The target is a KH domain-containing protein from Cyanophyceae.

Target sequence: MPDYATLTRLLIEPLVEDPASLHIDLEATCGGGRIWVRVSFDNQDKGRVFGRGGRTLTAIRQILISSALMVGQRLNVEVHNPMARPDHPSRRGDWA

Starting nanobody, numbered sequentially along the chain: EVQLVESGGGLVQAGGSLRLSCVASGITLEGKFLAWYRQPPGNERDWVATIVKSHTFYADSVKGRFTVSRDNAKNTLYLQMNSLEPEDTATYYCWDAKDDIWGQGTLVTVSS

Folding the sequences together gives this model.
Amino acid sequence: MPDYATLTRLLIEPLVEDPASLHIDLEATCGGGRIWVRVSFDNQDKGRVFGRGGRTLTAIRQILISSALMVGQRLNVEVHNPMARPDHPSRRGDWA
Amino acid sequence: EVQLVESGGGLVQAGGSLRLSCVASGITLEGKFLAWYRQPPGNERDWVATIVKSHTFYADSVKGRFTVSRDNAKNTLYLQMNSLEPEDTATYYCWDAKDDIWGQGTLVTVSS
């Protein structure tokens, strides 16, 4: 399995002011066939990470999704504020 | 003033090669999230390649034929395009993601 946490950090760190504010959570579902990459960062960097019209985040998503497809995995990227929930549902509606 | 200026486009026969350059002024390219996009005639801009630090990523349609690179000393981003096909005909743009800055574009026309 590719190291999606390292790859996600590589792509987003150049865009944020404080790398220590960047948190990445990975979850695998469907027996490992689907990867959920959940990202949070300081609110001041939201504009930079998303980019105008979401273009920057779209570029990051494309790279991560392409990497997952090479090993037969499906990948989703979600941006959210982390919550103090050690156990969280893998449903998309709980993110954003 | 901050600028990205592409050059190196032109007319080339299928199977040929071109090297595009994107020279930056007013900003330093080192360490940045940089990409090449292309806009075929009458179509939207499509992603071609990205470089972040020493890591490179490519769209499936160009993988193995195109190489993105950066020369930090010259503050220049490159796109080496080999085995060109008519479908590669487009205006090519360099992009600095963090600052959302685009170059003016350079036209590549690949004839059959």
């Amino acid at each position: 399995m590719p190291d999606y946490a390292t790859l996600t950090r590589l792509l987003i760190e150049p865009l944020v002011e404080d790398p220590a504010s960047l948190h990445i959570d990975l979850e695998a579902t469907c027996g490992g066939g689907r990867i959920w990459v959940r990202v949070s960062f300081d609110n001041q960097d939201k504009g930079r990470v998303f980019g105008r019209g979401g273009r920057t985040l779209t570029a990051i998503r494309q790279i991560l999704i392409s990497s997952a497809l090479m090993v037969g995995q499906r990948l989703n990227v979600e941006v959210h504020n982390p919550m103090a929930r050690p156990d969280h549902p893998s449903r998309r509606g709980d993110w954003a | 003033e901050v600028q990205l200026v592409e050059s190196g486009g032109g007319l080339v026969q299928a199977g040929g090669s071109l090297r595009l350059s994107c020279v930056a002024s007013g900003i330093t390219l080192e360490g940045k999230f940089l990409a090449w996009y292309r806009q075929p005639p009458g179509n939207e801009r499509d992603w071609v390649a990205t470089i972040v630090k020493s890591h490179t990523f490519y769209a499936d349609s160009v993988k193995g034929r195109f190489t993105v690179s950066r020369d930090n000393a010259k503050n220049t981003l490159y796109l080496q395009m080999n085995s060109l096909e008519p479908e590669d005909t487009a205006t090519y743009y360099c992009w600095d993601a963090k600052d959302d800055i685009w170059g003016q574009g350079t036209l590549v026309t690949v004839s059959s």

All structures and changes in binding described here are computed predictions, not measurements.

## Candidate 1

With G31T and T50Q, computed binding goes down sharply. The binder's Gly31 only grazes target Pro14, while Thr50 in CDR2 packs against target Ile63. The variant has no reliable pose, so its contacts are unknown, but a polar glutamine may suit that isoleucine poorly.

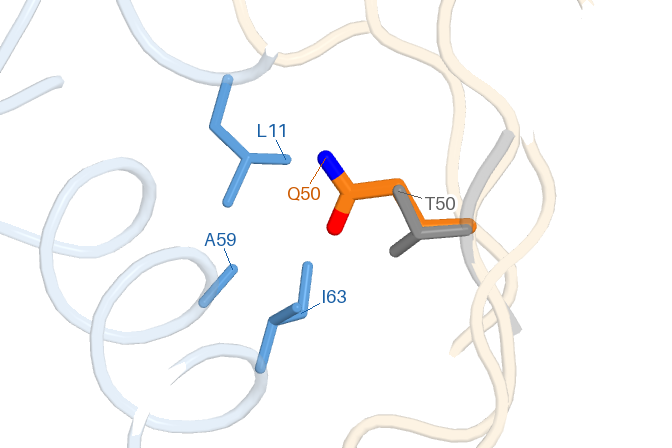
T50Q near target Leu11, Ala59 and Ile63, with the old side chain gray, the new one orange and target residues blue. These views use one predicted model apiece and draw its polar contacts as dashes; the text counts only contacts that most of the models share.

## Candidate 2

F33A with F57I sends computed binding far down. The binder's Phe33 in CDR1 covers target Leu11, Ala59 and Ile60, and Phe57 in CDR2 covers target Leu7, Leu11 and Ile63. No dependable pose remains, plausibly because two rings leave this hydrophobic helical surface at once.

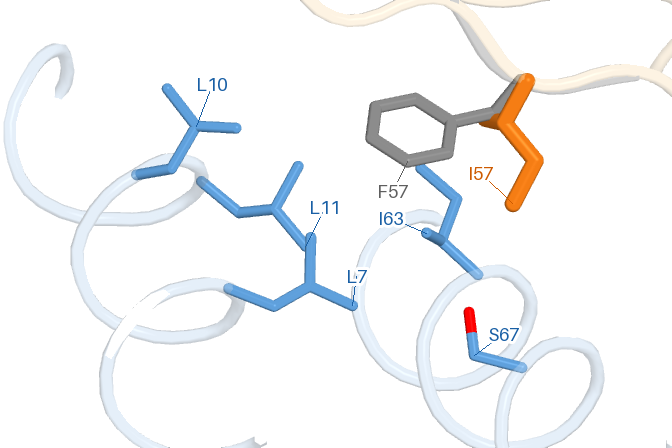
F57I laid onto the earlier pose, near target Leu7, Leu11 and Ile63.

## Candidate 3

Pairing V52K with K98M brings computed binding down steeply. The binder's Val52 rests on target Leu10, and Lys98 in CDR3 lies against target Leu15 and Arg48. The new pose is uncertain. Methionine removes a like charge near Arg48, but lysine at 52 may bring an unwelcome charge to a leucine.

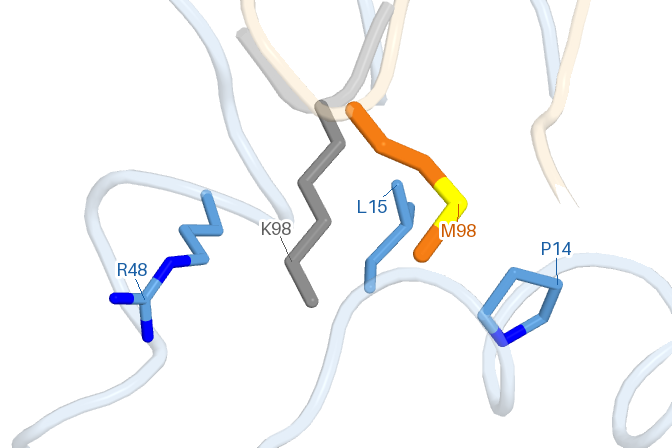
K98M laid onto the earlier pose, near target Pro14, Leu15 and Arg48.

## Candidate 4

For F57N with A97D, computed binding goes down by a wide margin, and no trustworthy pose emerges. Asparagine is probably a poor substitute for the binder's Phe57 among leucines and isoleucine. The other swap adds a charge in CDR3, where Ala97 just brushes target Thr56.

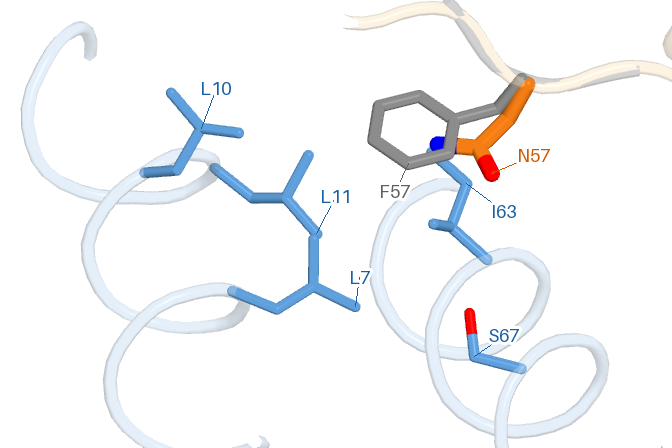
F57N laid onto the earlier pose, near target Leu7, Leu11 and Ile63.

## Candidate 5

With T50F and K98Y, computed binding goes up, and this candidate becomes the working design. The binder's Phe50 reaches target Ala59 and Gln62 as well as Ile63, which threonine already touched. Tyr98 replaces a lysine that sat near the like charge of target Arg48. It packs on target Leu11, Pro14 and Leu15 and hydrogen-bonds to the Leu11 backbone.

Broader packing and relief of repulsion may both help, though the swaps are not separated. Neighbouring contacts also adjust: the binder's Phe33 gains target Ile63, while Phe57 loses target Leu11.

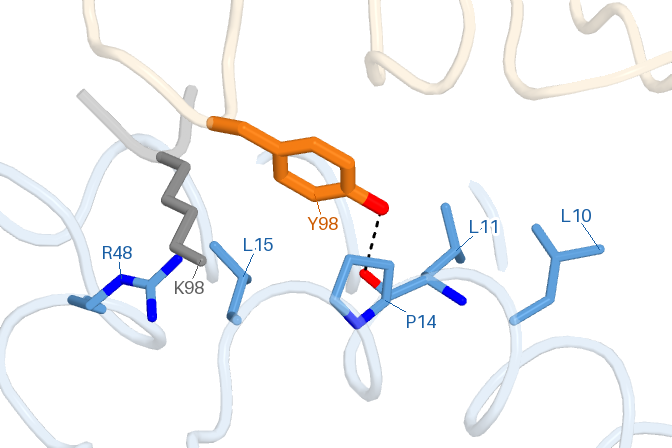
K98Y near target Leu11, Pro14, Leu15 and Arg48.

## Candidate 6

F57L and Y58H take computed binding far down from the working design. The binder's Phe57 now packs on target Ile63, and Tyr58 barely reaches target Ser66. The variant cannot be placed reliably. Losing the closer contact, at 57, seems the likelier cause.

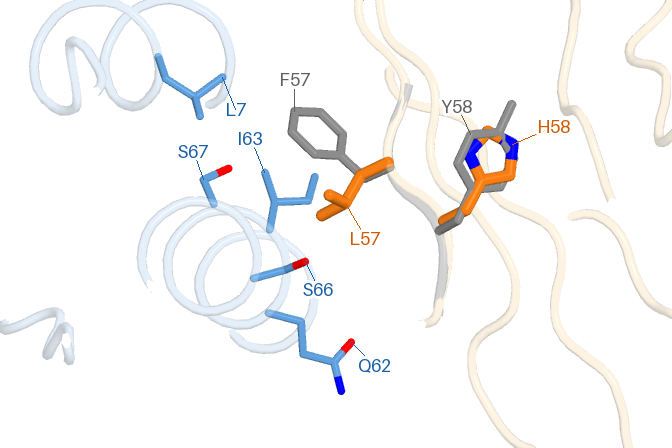
F57L and Y58H laid onto the earlier pose, near target Leu7, Ile63 and Ser66.

## Candidate 7

Combining F33M with A97S, computed binding again goes down sharply. The binder's Phe33 packs on target Leu11, Ala59, Ile60 and Ile63, whereas methionine only skims Leu11, Thr56 and Ile60. Ser97 loses the backbone hydrogen bond that Ala97 makes to target Thr56 in the working design. Both losses probably outweigh a regained contact between binder His55 and target Leu10.

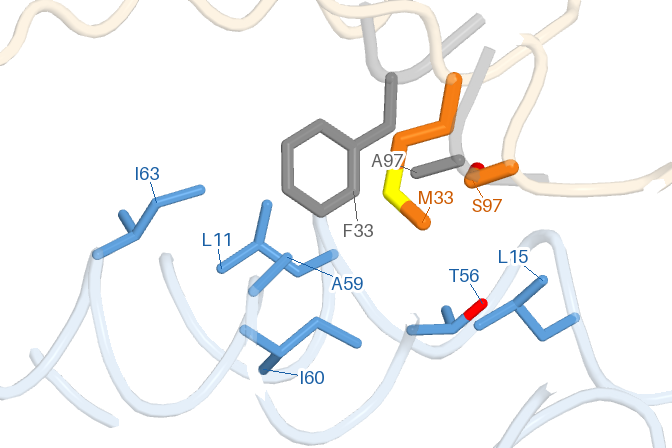
F33M and A97S near target Leu11, Thr56, Ala59, Ile60 and Ile63.

## Candidate 8

F57L with Y98M moves computed binding a long way down, leaving no credible pose. The binder gives up its ring on target Ile63 and another on target Leu11, Pro14 and Leu15. Methionine also lacks tyrosine's hydroxyl for hydrogen bonding. Either swap could be responsible.

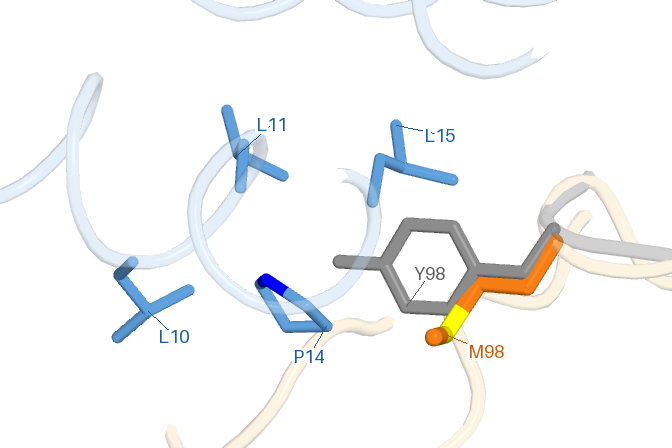
Y98M laid onto the earlier pose, near target Leu11, Pro14 and Leu15.

## Candidate 9

Under F50G and D100Y, computed binding goes down heavily. Glycine removes the binder side chain that covers target Ala59, Gln62 and Ile63. Tyrosine cannot form the salt bridges that Asp100 in CDR3 makes with target Arg52 and Arg55. The pose is unresolved, perhaps because packing and charge pairing are lost together.

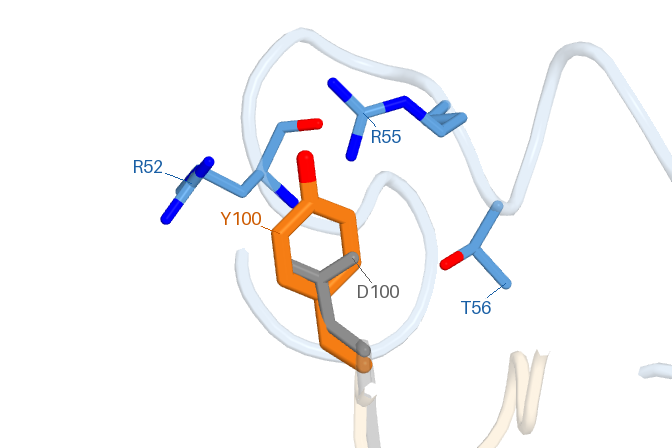
D100Y laid onto the earlier pose, near target Arg52, Arg55 and Thr56.

## Candidate 10

F33N plus F50L drives computed binding far down. The binder's two phenylalanines share target Ala59 and Ile63. No firm pose is found, but a polar asparagine and a smaller leucine would be expected to cover that nonpolar patch less well.

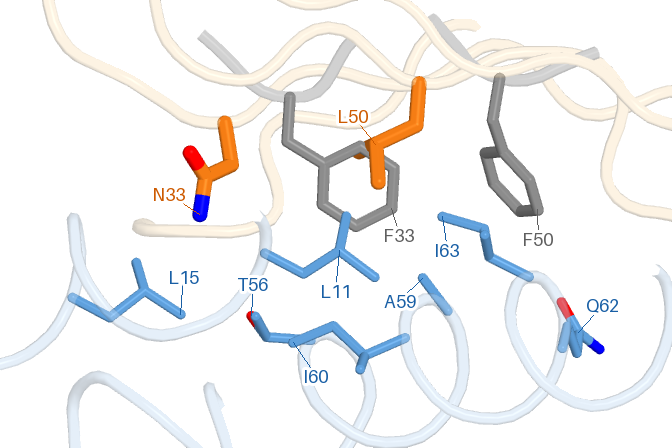
F33N and F50L near target Leu11, Ala59, Ile60, Gln62 and Ile63.

## Candidate 11

With F33W and F57Y, computed binding goes down steeply, and the pose is unreliable. Both binder positions stay aromatic, so a ring alone appears insufficient. Tryptophan may crowd target Leu11 and Ile60, or the added hydroxyl at 57 may sit badly near target Ile63.

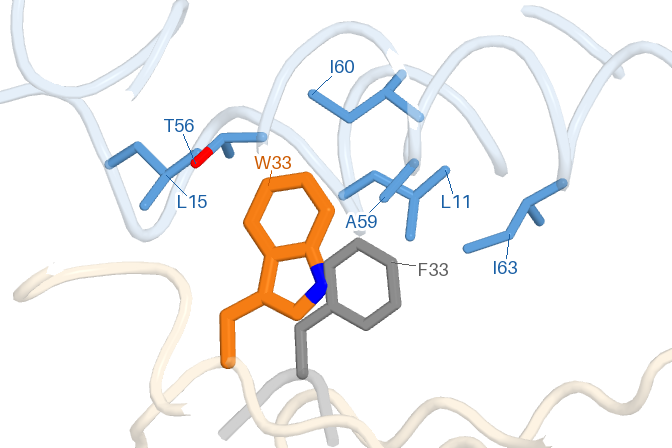
F33W near target Leu11, Ala59, Ile60 and Ile63.

## Candidate 12

F33A paired with F57L pushes computed binding far down, with no convincing pose. As in candidate 2, both binder rings give way to smaller side chains. The Phe50 and Tyr98 now present apparently cannot make up for the lost cover over target Leu11 and Ile63.

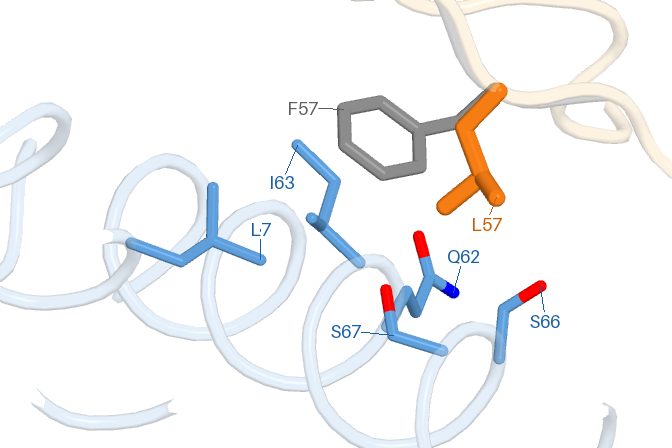
F57L laid onto the earlier pose, near target Leu7, Ile63 and Ser66.

## Candidate 13

F33Y with Y58H leaves computed binding about level, and the working design stays. The binder shifts: Tyr33 keeps target Leu11, hydrogen-bonds to its backbone, and trades Ala59, Ile60 and Ile63 for Pro14 and Leu15. His58 has no lasting contact. Binder Tyr37 gains target Arg55, while binder Val52 and Lys53 leave target Leu10, so gains and losses may cancel. That Y58H is tolerated here points toward F57L as the problem in candidate 6.

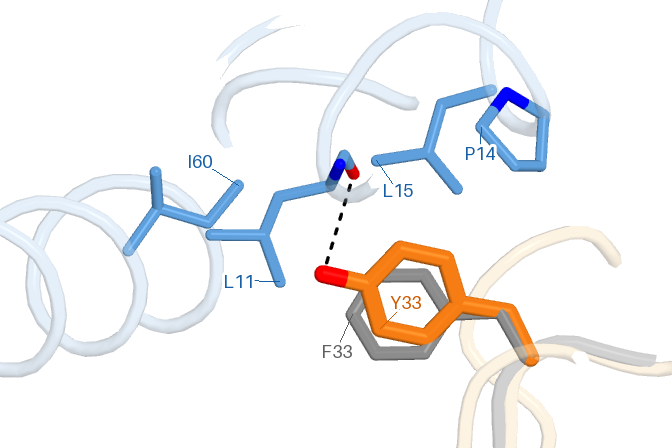
F33Y near target Leu11, Pro14 and Leu15, with the old binder laid onto the new pose.

## Candidate 14

After Y98K and D99N, computed binding is essentially unchanged, and neither swap is kept. The binder's Lys98 loses tyrosine's packing and hydrogen bond, only brushing target Pro14, Val16, Glu17 and Arg48. Position 99 makes no steady contact either way. In a shifted pose, binder Phe33 takes over target Pro14 and Leu15, and binder Tyr37 meets target Arg55. This may compensate, suggesting that Tyr98 is not indispensable.

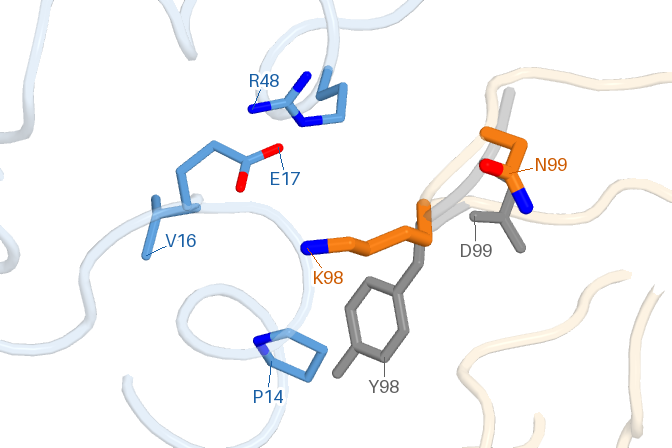
Y98K and D99N near target Pro14, Glu17 and Arg48, with the old binder laid onto the new pose.

## Candidate 15

Given F50G and F57M, computed binding goes down greatly. Both of the binder's replaced rings pack on target Ile63. The variant has no dependable pose, plausibly because glycine leaves a gap and flexible methionine does not reproduce a flat ring.

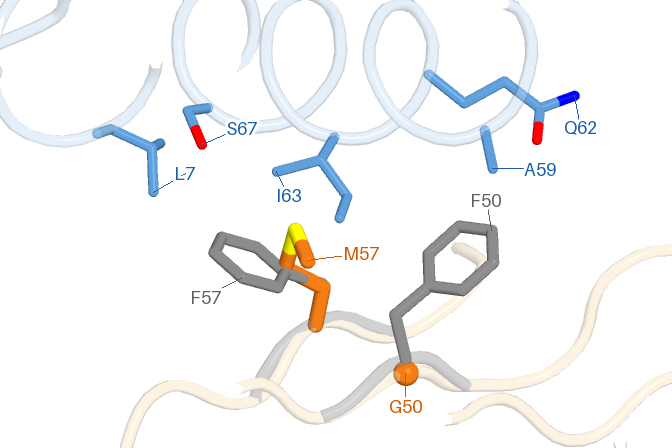
F50G and F57M laid onto the earlier pose, near target Ala59, Gln62 and Ile63.

## Candidate 16

F33L and D100E bring computed binding far down, again without a reliable pose. Leucine offers less surface than the binder's Phe33 to target Leu11 and its neighbours. Glutamate keeps the charge that pairs with target Arg52 and Arg55, but its extra length could alter the geometry.

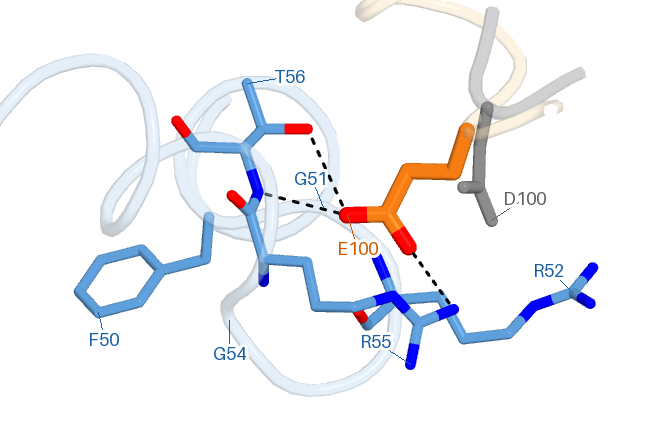
D100E near target Gly51, Arg52, Arg55 and Thr56.

## Candidate 17

With W95T and D100E, computed binding goes up strongly, and this candidate becomes the working design. The binder's Trp95 in CDR3 packs on target Arg55 and Ala59, whereas Thr95 makes no steady contact. Glu100 gives up aspartate's salt bridge to target Arg55 but keeps the one to Arg52, hydrogen-bonds to the Arg52 backbone, and packs on Gly51 and Arg52.

The pose shifts, with binder Phe33 moving from target Ala59 and Ile63 to Pro14 and Leu15, and binder Tyr37 meeting target Arg55. Removing the bulky tryptophan may let the binder settle, although similar shifts in candidates 13 and 14 bring no gain. Neither swap can be credited alone, but the presence of D100E here makes F33L the likelier culprit in candidate 16.

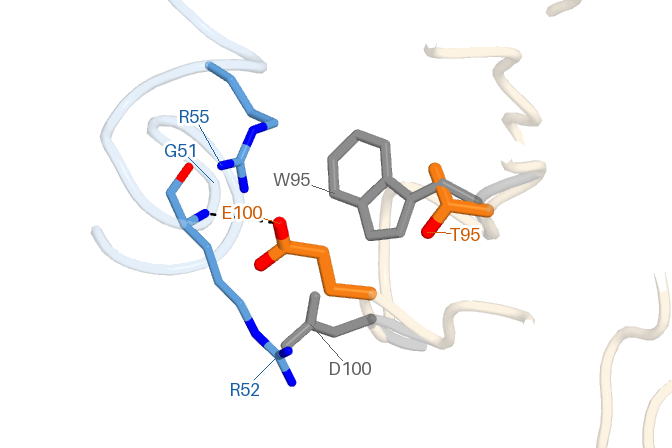
W95T and D100E near target Gly51, Arg52 and Arg55, with the old binder laid onto the new pose.

## What the predictions favor

The best design overall is candidate 17, carrying T50F, W95T, K98Y and D100E. Its computed binding is far above that of the starting nanobody, and its interface is predicted with confidence.

Final sequence: EVQLVESGGGLVQAGGSLRLSCVASGITLEGKFLAWYRQPPGNERDWVAFIVKSHTFYADSVKGRFTVSRDNAKNTLYLQMNSLEPEDTATYYCTDAYDEIWGQGTLVTVSS

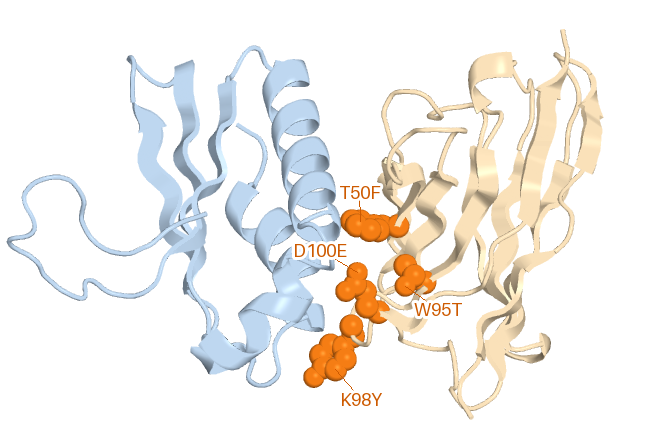
The final complex, with the target pale blue, the binder pale orange and side chains that differ from the start as orange spheres.

The predictions favor aromatic cover over the target's hydrophobic helices. Binder Phe33 lies on target Leu11, Pro14 and Leu15, and Phe57 on target Leu7, Leu10, Leu11 and Ile63. Binder Phe50 and framework Trp47 share target Ala59 and Ile63, while binder Val52 and His55 add packing on target Leu10.

Around this core, the predictions favor polar partners. Binder Glu100 supplies an acid for target Arg52. Binder Tyr98 packs on target Leu15 and Arg48 and hydrogen-bonds to Glu17. From the framework, Tyr37 rests on target Arg55 and Asp60 hydrogen-bonds to target Ser66. A small residue at binder position 95 is favored in combination with Glu100.

The main thing to avoid is shrinking the binder's rings at 33, 50 and 57, or replacing them with small polar groups. Of the alternatives tried at 33, only tyrosine holds computed binding level, and every candidate that alters Phe57 goes far down. A charge beside target Leu10 and loss of the acid at binder position 100 also look unfavorable. Because all swaps come in pairs, these preferences for single positions remain inferences.